The target is a bacterial shikimate kinase, the enzyme that phosphorylates shikimate on the way to aromatic amino acids. The site is mostly helical, with nonpolar patches beside acidic side chains, and the binder is a nanobody.

Target sequence: MKNIILTGFMGTGKSSVGRRLARELNLKFIDTDDLIEKEAGIPIAQIFSQFGEAYFRRLESKVVNKISSDTDVVISTGGGAIVNPENLEALKKSGIVICLTASIDAILIRIGEGDERPLVSQGDKREVISNLLQVREPFYKKADFIIDTTTKTVGEVVKEIKKIVS

Starting nanobody: QVQLVESGGGVVQPGRSLRLSCAASGFFSILYLMGWYRQAPGKQRELVASIRVGNGKTYYADSVKGRFTISRDNSKNTMYLQMNSLKPEDTAVYYCAKISLMGKGGLNVVWGQGTQVTVSS

This is the structural model for those sequences.
Amino acid sequence: MKNIILTGFMGTGKSSVGRRLARELNLKFIDTDDLIEKEAGIPIAQIFSQFGEAYFRRLESKVVNKISSDTDVVISTGGGAIVNPENLEALKKSGIVICLTASIDAILIRIGEGDERPLVSQGDKREVISNLLQVREPFYKKADFIIDTTTKTVGEVVKEIKKIVS
Amino acid sequence: QVQLVESGGGVVQPGRSLRLSCAASGFFSILYLMGWYRQAPGKQRELVASIRVGNGKTYYADSVKGRFTISRDNSKNTMYLQMNSLKPEDTAVYYCAKISLMGKGGLNVVWGQGTQVTVSS
Repeated sequence: MKNIILTGFMGTGKSSVGRRLARELNLKFIDTDDLIEKEAGIPIAQIFSQFGEAYFRRLESKVVNKISSDTDVVISTGGGAIVNPENLEALKKSGIVICLTASIDAILIRIGEGDERPLVSQGDKREVISNLLQVREPFYKKADFIIDTTTKTVGEVVKEIKKIVS
Repeated sequence: QVQLVESGGGVVQPGRSLRLSCAASGFFSILYLMGWYRQAPGKQRELVASIRVGNGKTYYADSVKGRFTISRDNSKNTMYLQMNSLKPEDTAVYYCAKISLMGKGGLNVVWGQGTQVTVSS
């Protein structure tokens, strides 16, 4: 069975959808961010603070390359992983790449009011998140399929994915 | 690791101009958003202007639109904020920021040390 790769911005349900999809298909679920932390031996926040983003991106590419040789897995990637065209090509060769999307409002609700260091008011947070999403949008369009999760339950999204991969 | 160093602050009269600089060192990605924030005494830090590293698209808060201009010099890894027609309300500490997303859905913000701008009436 080809791999099923879920990518997309934070708050689109990649992990929830990926875990349930894997359970229903009797497949393993792998989160590339978990593998990156395992490879580095430290949390991603610490990778950024100690070694910087360039180092994180090298680890990410190494992990993507390694997992692309697996079969019969559901893979969740970080939202920036497919921006690197080599990562996207490796993932497409291993399976079907599905980008999960959502409206900015849905994303803001789903990520909640988590106690990330406050950037400032909620208006500034919305502006920042919207800009970060828009920067990534052209790369997300390069996925094999796109599913808008804005008004869908995890179960509905899983059902759609099953139709795509059947 | 990105380090950000601001300069160009000072004390000016209303109606005058200042140009802030933010020298950045380290890795830059087309995924980054760079910005200027400001914090007046007793107030929350607020976004003033931002620029996308990848394509140069800009954003301005309504309070500064038409008066402030953000720009980047890619060859020097330096970001600027040209502040024209300054008002006493613009008095604040101004911070350069690099904004990105970490894995696991978190925001990563790198701040400069800040530079004081004072517009005295």

All structures and outcomes here are computed rather than measured, with each effect judged from a predicted interface. Numbering is sequential along each chain and follows no antibody scheme.

## G54->I

What does G54->I do in the nanobody's CDR2?

Predicted binding is far stronger than at the start, and this mutant becomes the best design so far. Glycine makes no lasting contact, whereas isoleucine rests against target V135 and F139. Binder L33 also gains contact with target L132. The branched hydrocarbon probably helps by covering a nonpolar patch that glycine cannot reach.

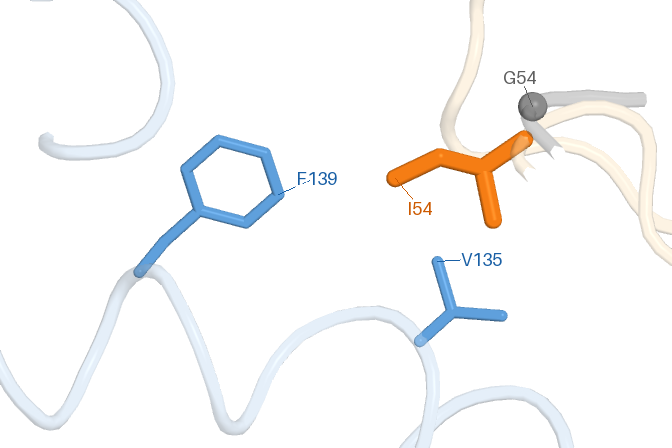
G54->I beside target V135 and F139, with the old residue gray, the new one orange and the target's residues blue. Throughout, dashed lines are the polar contacts of just the one model drawn; the text counts only contacts that most of the models share.

## I99->V

With I54 in place, how does I99->V in CDR3 fare?

It ranks far worse, so I99 stays. Both side chains touch target V128, and binder R52 even gains packing against target N131, so the contacts do not explain the drop. Valine, one carbon smaller, may fill the space less snugly.

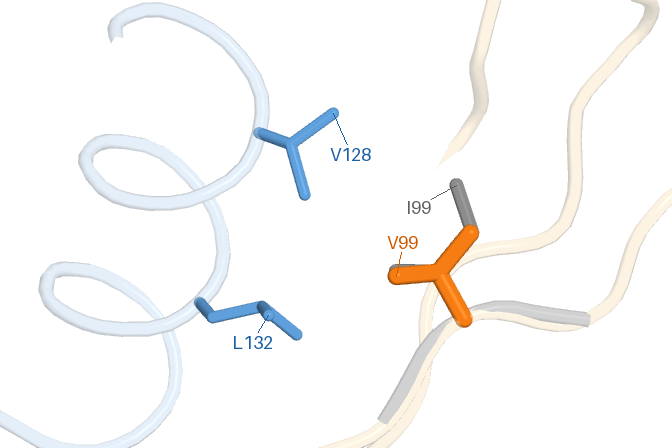
I99->V with target V128 and L132.

## F28->I

What follows from F28->I in CDR1?

The mutant ranks better, and I28 is carried forward. Neither residue has a consistent contact with the target, and binder L33 loses its contact with target L132. Nothing here accounts for the gain, though an indirect effect on loop shape is possible.

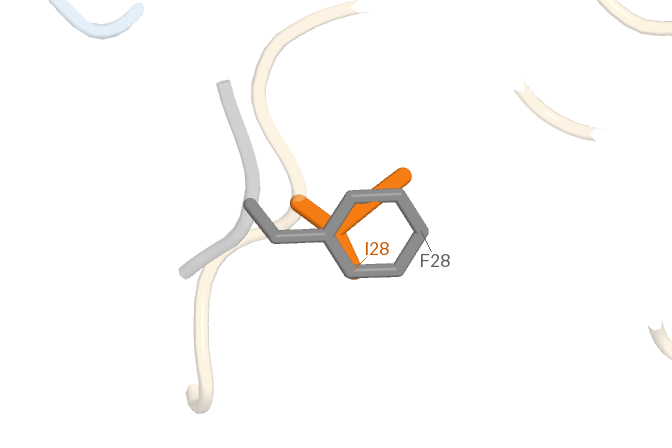
F28->I, with no target residue near enough to draw.

## L31->E

How does the design respond to a charge in CDR1, through L31->E?

Predicted binding is much weaker, and leucine is retained. Leucine lies against target V83 and R136. Glutamate still touches V83 and forms a salt bridge with R136, but it also sits near the negative charge of target E53. Elsewhere, binder L47 loses contact with target E127. In this setting, repulsion and the cost of partly burying a charge may outweigh the salt bridge.

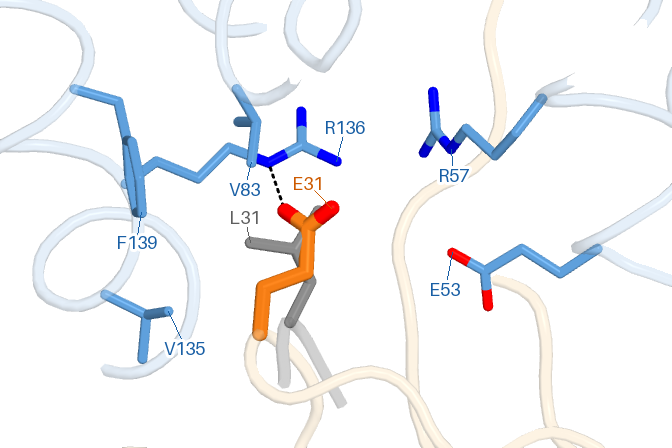
L31->E among target E53, R57, V83 and R136.

## K104->G

What happens when K104->G removes a CDR3 side chain?

The design ranks worse, so K104 remains. Lysine forms salt bridges with target D34 and E37, and its backbone hydrogen bonds to target D33. Glycine loses these and only grazes target D33 and I44. The likely cost is the missing positive charge at an acidic patch, perhaps together with a looser loop.

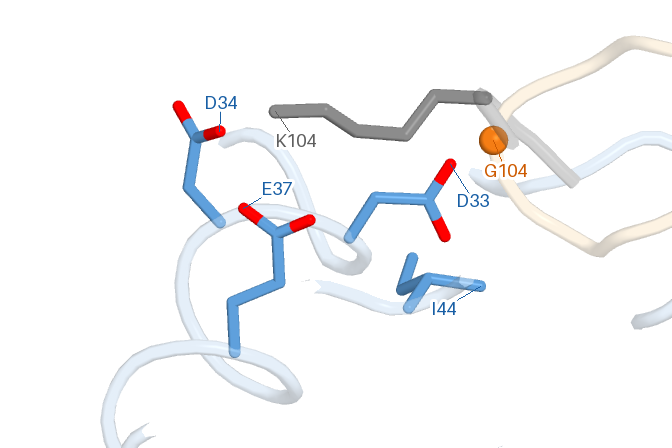
K104->G near target D33, D34, E37 and I44.

## Y32->N

Where does Y32->N, a smaller polar residue in CDR1, rank?

It ranks better and becomes the best design so far. Tyrosine both presses against target E53 and hydrogen bonds to it, while asparagine keeps only the hydrogen bond. Binder K98 now forms a salt bridge with E53, and binder L33 regains target L132. Removing the ring may let these neighbors settle closer.

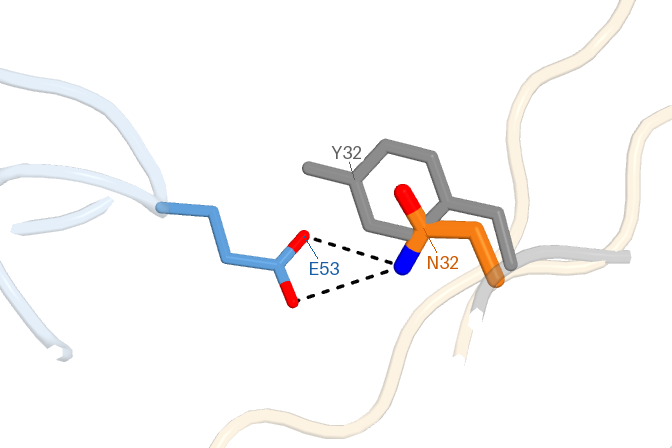
Y32->N beside target E53.

## L31->E beside N32

Now that the binder carries N32, what does L31->E do?

Predicted binding is about unchanged, and L31 is kept. Glutamate again touches target V83 and lies near target E53, but now forms salt bridges with both R57 and R136 of the target. Binder S100 and the L101 backbone gain hydrogen bonds to E53 and R57 respectively, while binder I54 loses target V135. The extra polar partners may offset the cost of the charge. A replacement's effect can thus depend on its neighbors.

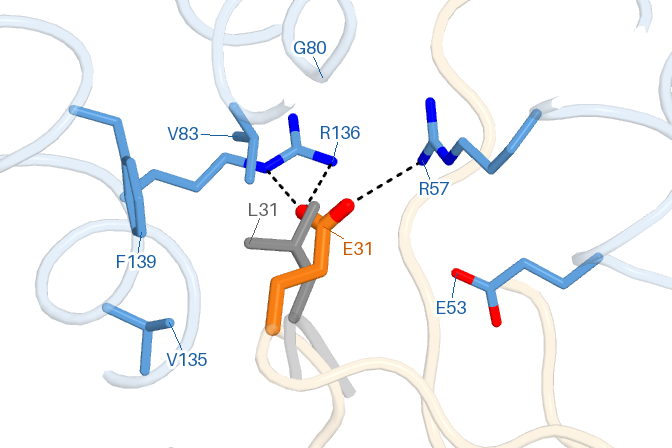
L31->E with target E53, R57, G80, V83 and R136.

## L107->F

Does the larger side chain of L107->F in CDR3 change the ranking?

The mutant ranks about the same and is set aside. Leucine contacts target I129, and phenylalanine adds target M10, R117, L119 and L132. The wider reach brings no evident gain, possibly because fitting the ring costs as much as its packing returns.

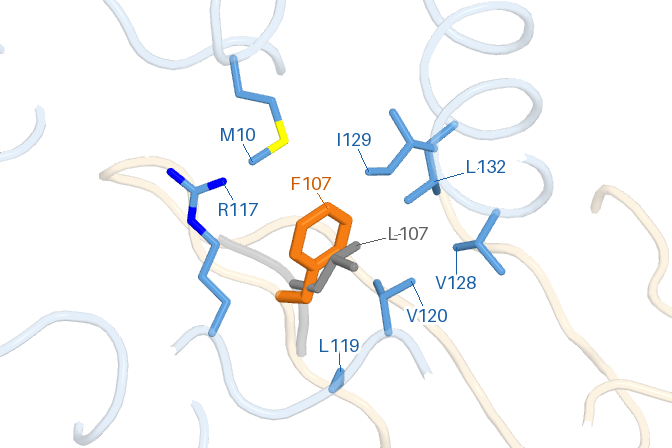
L107->F among target M10, R117, L119, I129 and L132.

## R52->K

What comes of R52->K, which exchanges positive side chains in CDR2?

Predicted binding holds about level, and R52 stays. Like arginine, lysine hydrogen bonds to target N131 and Q134 and lies against target V135. Either long, flexible chain seems able to cover nonpolar surface while bringing a donor to the target's amides.

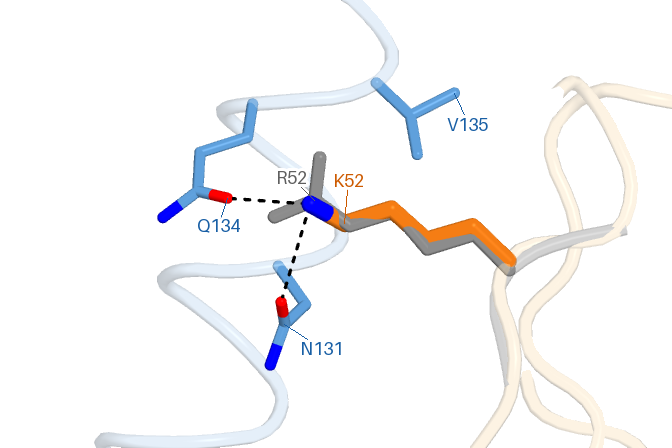
R52->K beside target N131, Q134 and V135.

## K104->R

How does the opposite exchange, K104->R, fare in CDR3?

The ranking hardly moves, so lysine is retained. Arginine preserves the salt bridges to target D34 and E37 and the backbone hydrogen bond to target D33, and adds a bridge to target D31. Taken with the glycine mutant, this suggests that the patch favors a positive charge, with either side chain sufficient.

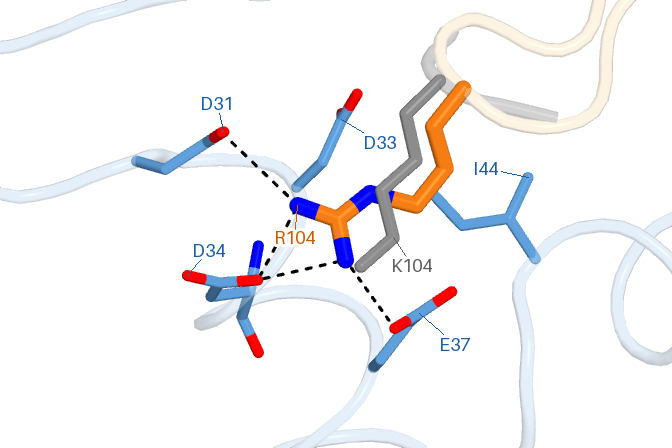
K104->R near target D31, D33, D34 and E37.

## L33->S

What is the effect of L33->S in CDR1?

Predicted binding is weaker, and the replacement is dropped. Leucine nestles against target V128, N131 and L132. Serine gives up that packing for a hydrogen bond to N131. Since water can supply such a bond too, it is probably poor compensation for the lost nonpolar contact.

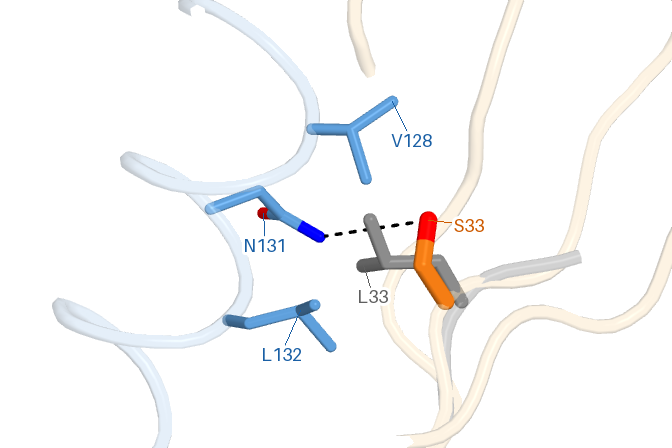
L33->S with target V128, N131 and L132.

## R52->Y

How does an aromatic residue do in CDR2, with R52->Y?

This mutant ranks far worse, leaving arginine in place. Tyrosine keeps the hydrogen bonds to target N131 and Q134 and the contact with target V135, so its own contacts do not explain the fall. Binder L33 does lose target L132. Because lysine is tolerated here, positive charge or flexibility may be what tyrosine lacks.

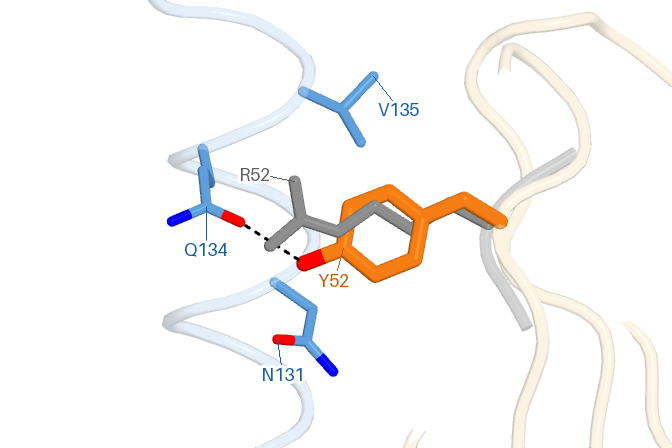
R52->Y beside target N131, Q134 and V135.

## M102->G

What does stripping a CDR3 side chain with M102->G do?

There is little change in predicted binding, and M102 stays. Methionine leans on target A45 and F48, while glycine only brushes target I44, F48 and F56. The backbone of binder L101 gains a hydrogen bond to target R57. That bond may compensate, or the methionine may contribute little to begin with.

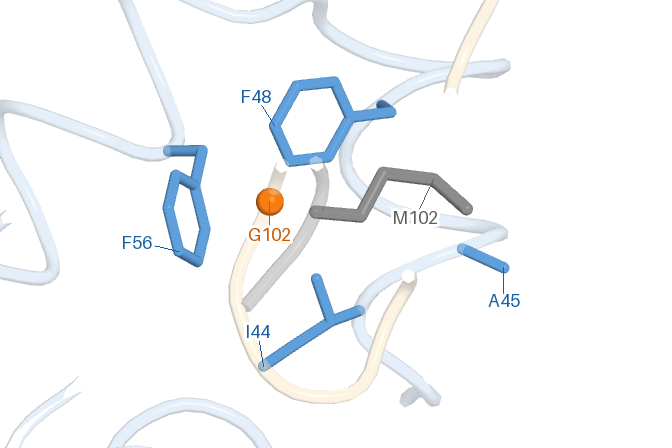
M102->G near target I44, A45, F48 and F56.

## K57->T

Does losing a CDR2 charge through K57->T matter?

The two designs rank about equally, and the binder keeps K57. Lysine only skims target Q134, and threonine has no persistent contact. This position appears peripheral, without the acidic partners that binder K104 has.

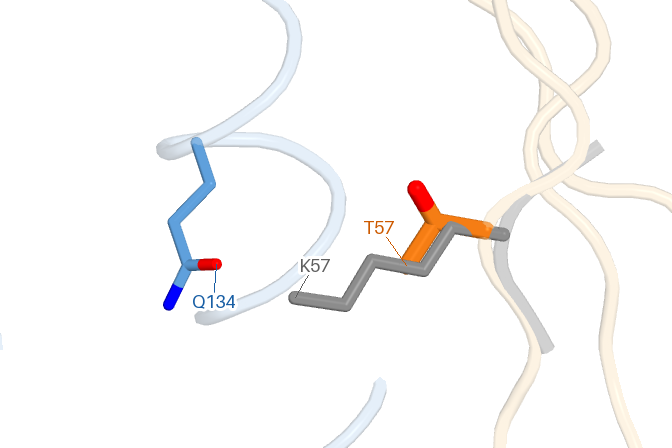
K57->T near target Q134.

## L31->F

What results from a larger nonpolar residue in CDR1, L31->F?

Predicted binding is much the same, so leucine remains. Phenylalanine keeps target V83 and trades target R136 for V135 and F139. Meanwhile, binder S100 and L101 gain hydrogen bonds, but binder L33 and L101 both lose target L132. The ring seems to redistribute contacts with no net benefit.

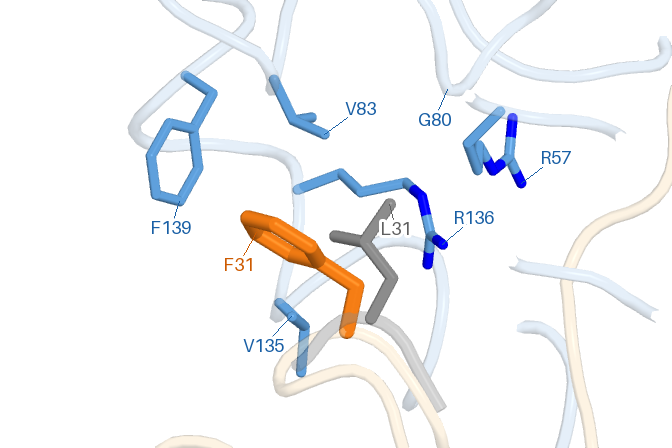
L31->F among target V83, V135, R136 and F139.

## The overall best design

The best design carries G54->I/F28->I/Y32->N. It ranks far better than the start, and its interface is predicted with confidence.

Final nanobody: QVQLVESGGGVVQPGRSLRLSCAASGFISILNLMGWYRQAPGKQRELVASIRVINGKTYYADSVKGRFTISRDNSKNTMYLQMNSLKPEDTAVYYCAKISLMGKGGLNVVWGQGTQVTVSS

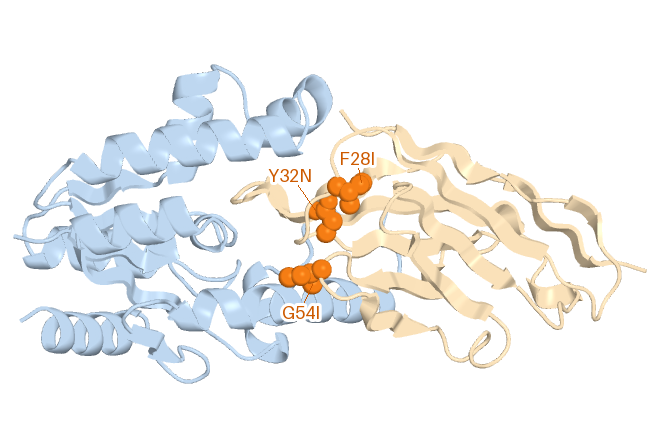
The final complex, with the target pale blue, the binder pale orange and side chains that differ from the start as orange spheres.

## What this target wants

The predictions favor nonpolar side chains along the target helix from V128 to F139, supplied by binder L33, I54 and I99. They also favor lysine or arginine at binder 104, facing target D34 and E37, and at binder 52, facing target N131 and Q134. Asparagine is preferred to tyrosine at binder 32, beside target E53, and isoleucine to phenylalanine at binder 28, for unclear reasons. Binder L47 and L101 also sit in the interface, but are untested.

Phenylalanine at binder 31 or 107, glycine at 102 and threonine at 57 make little difference. For strong predicted binding, avoid glycine at binder 54 or 104, serine at 33, valine at 99 and tyrosine at 52, and avoid glutamate at 31 while tyrosine occupies 32.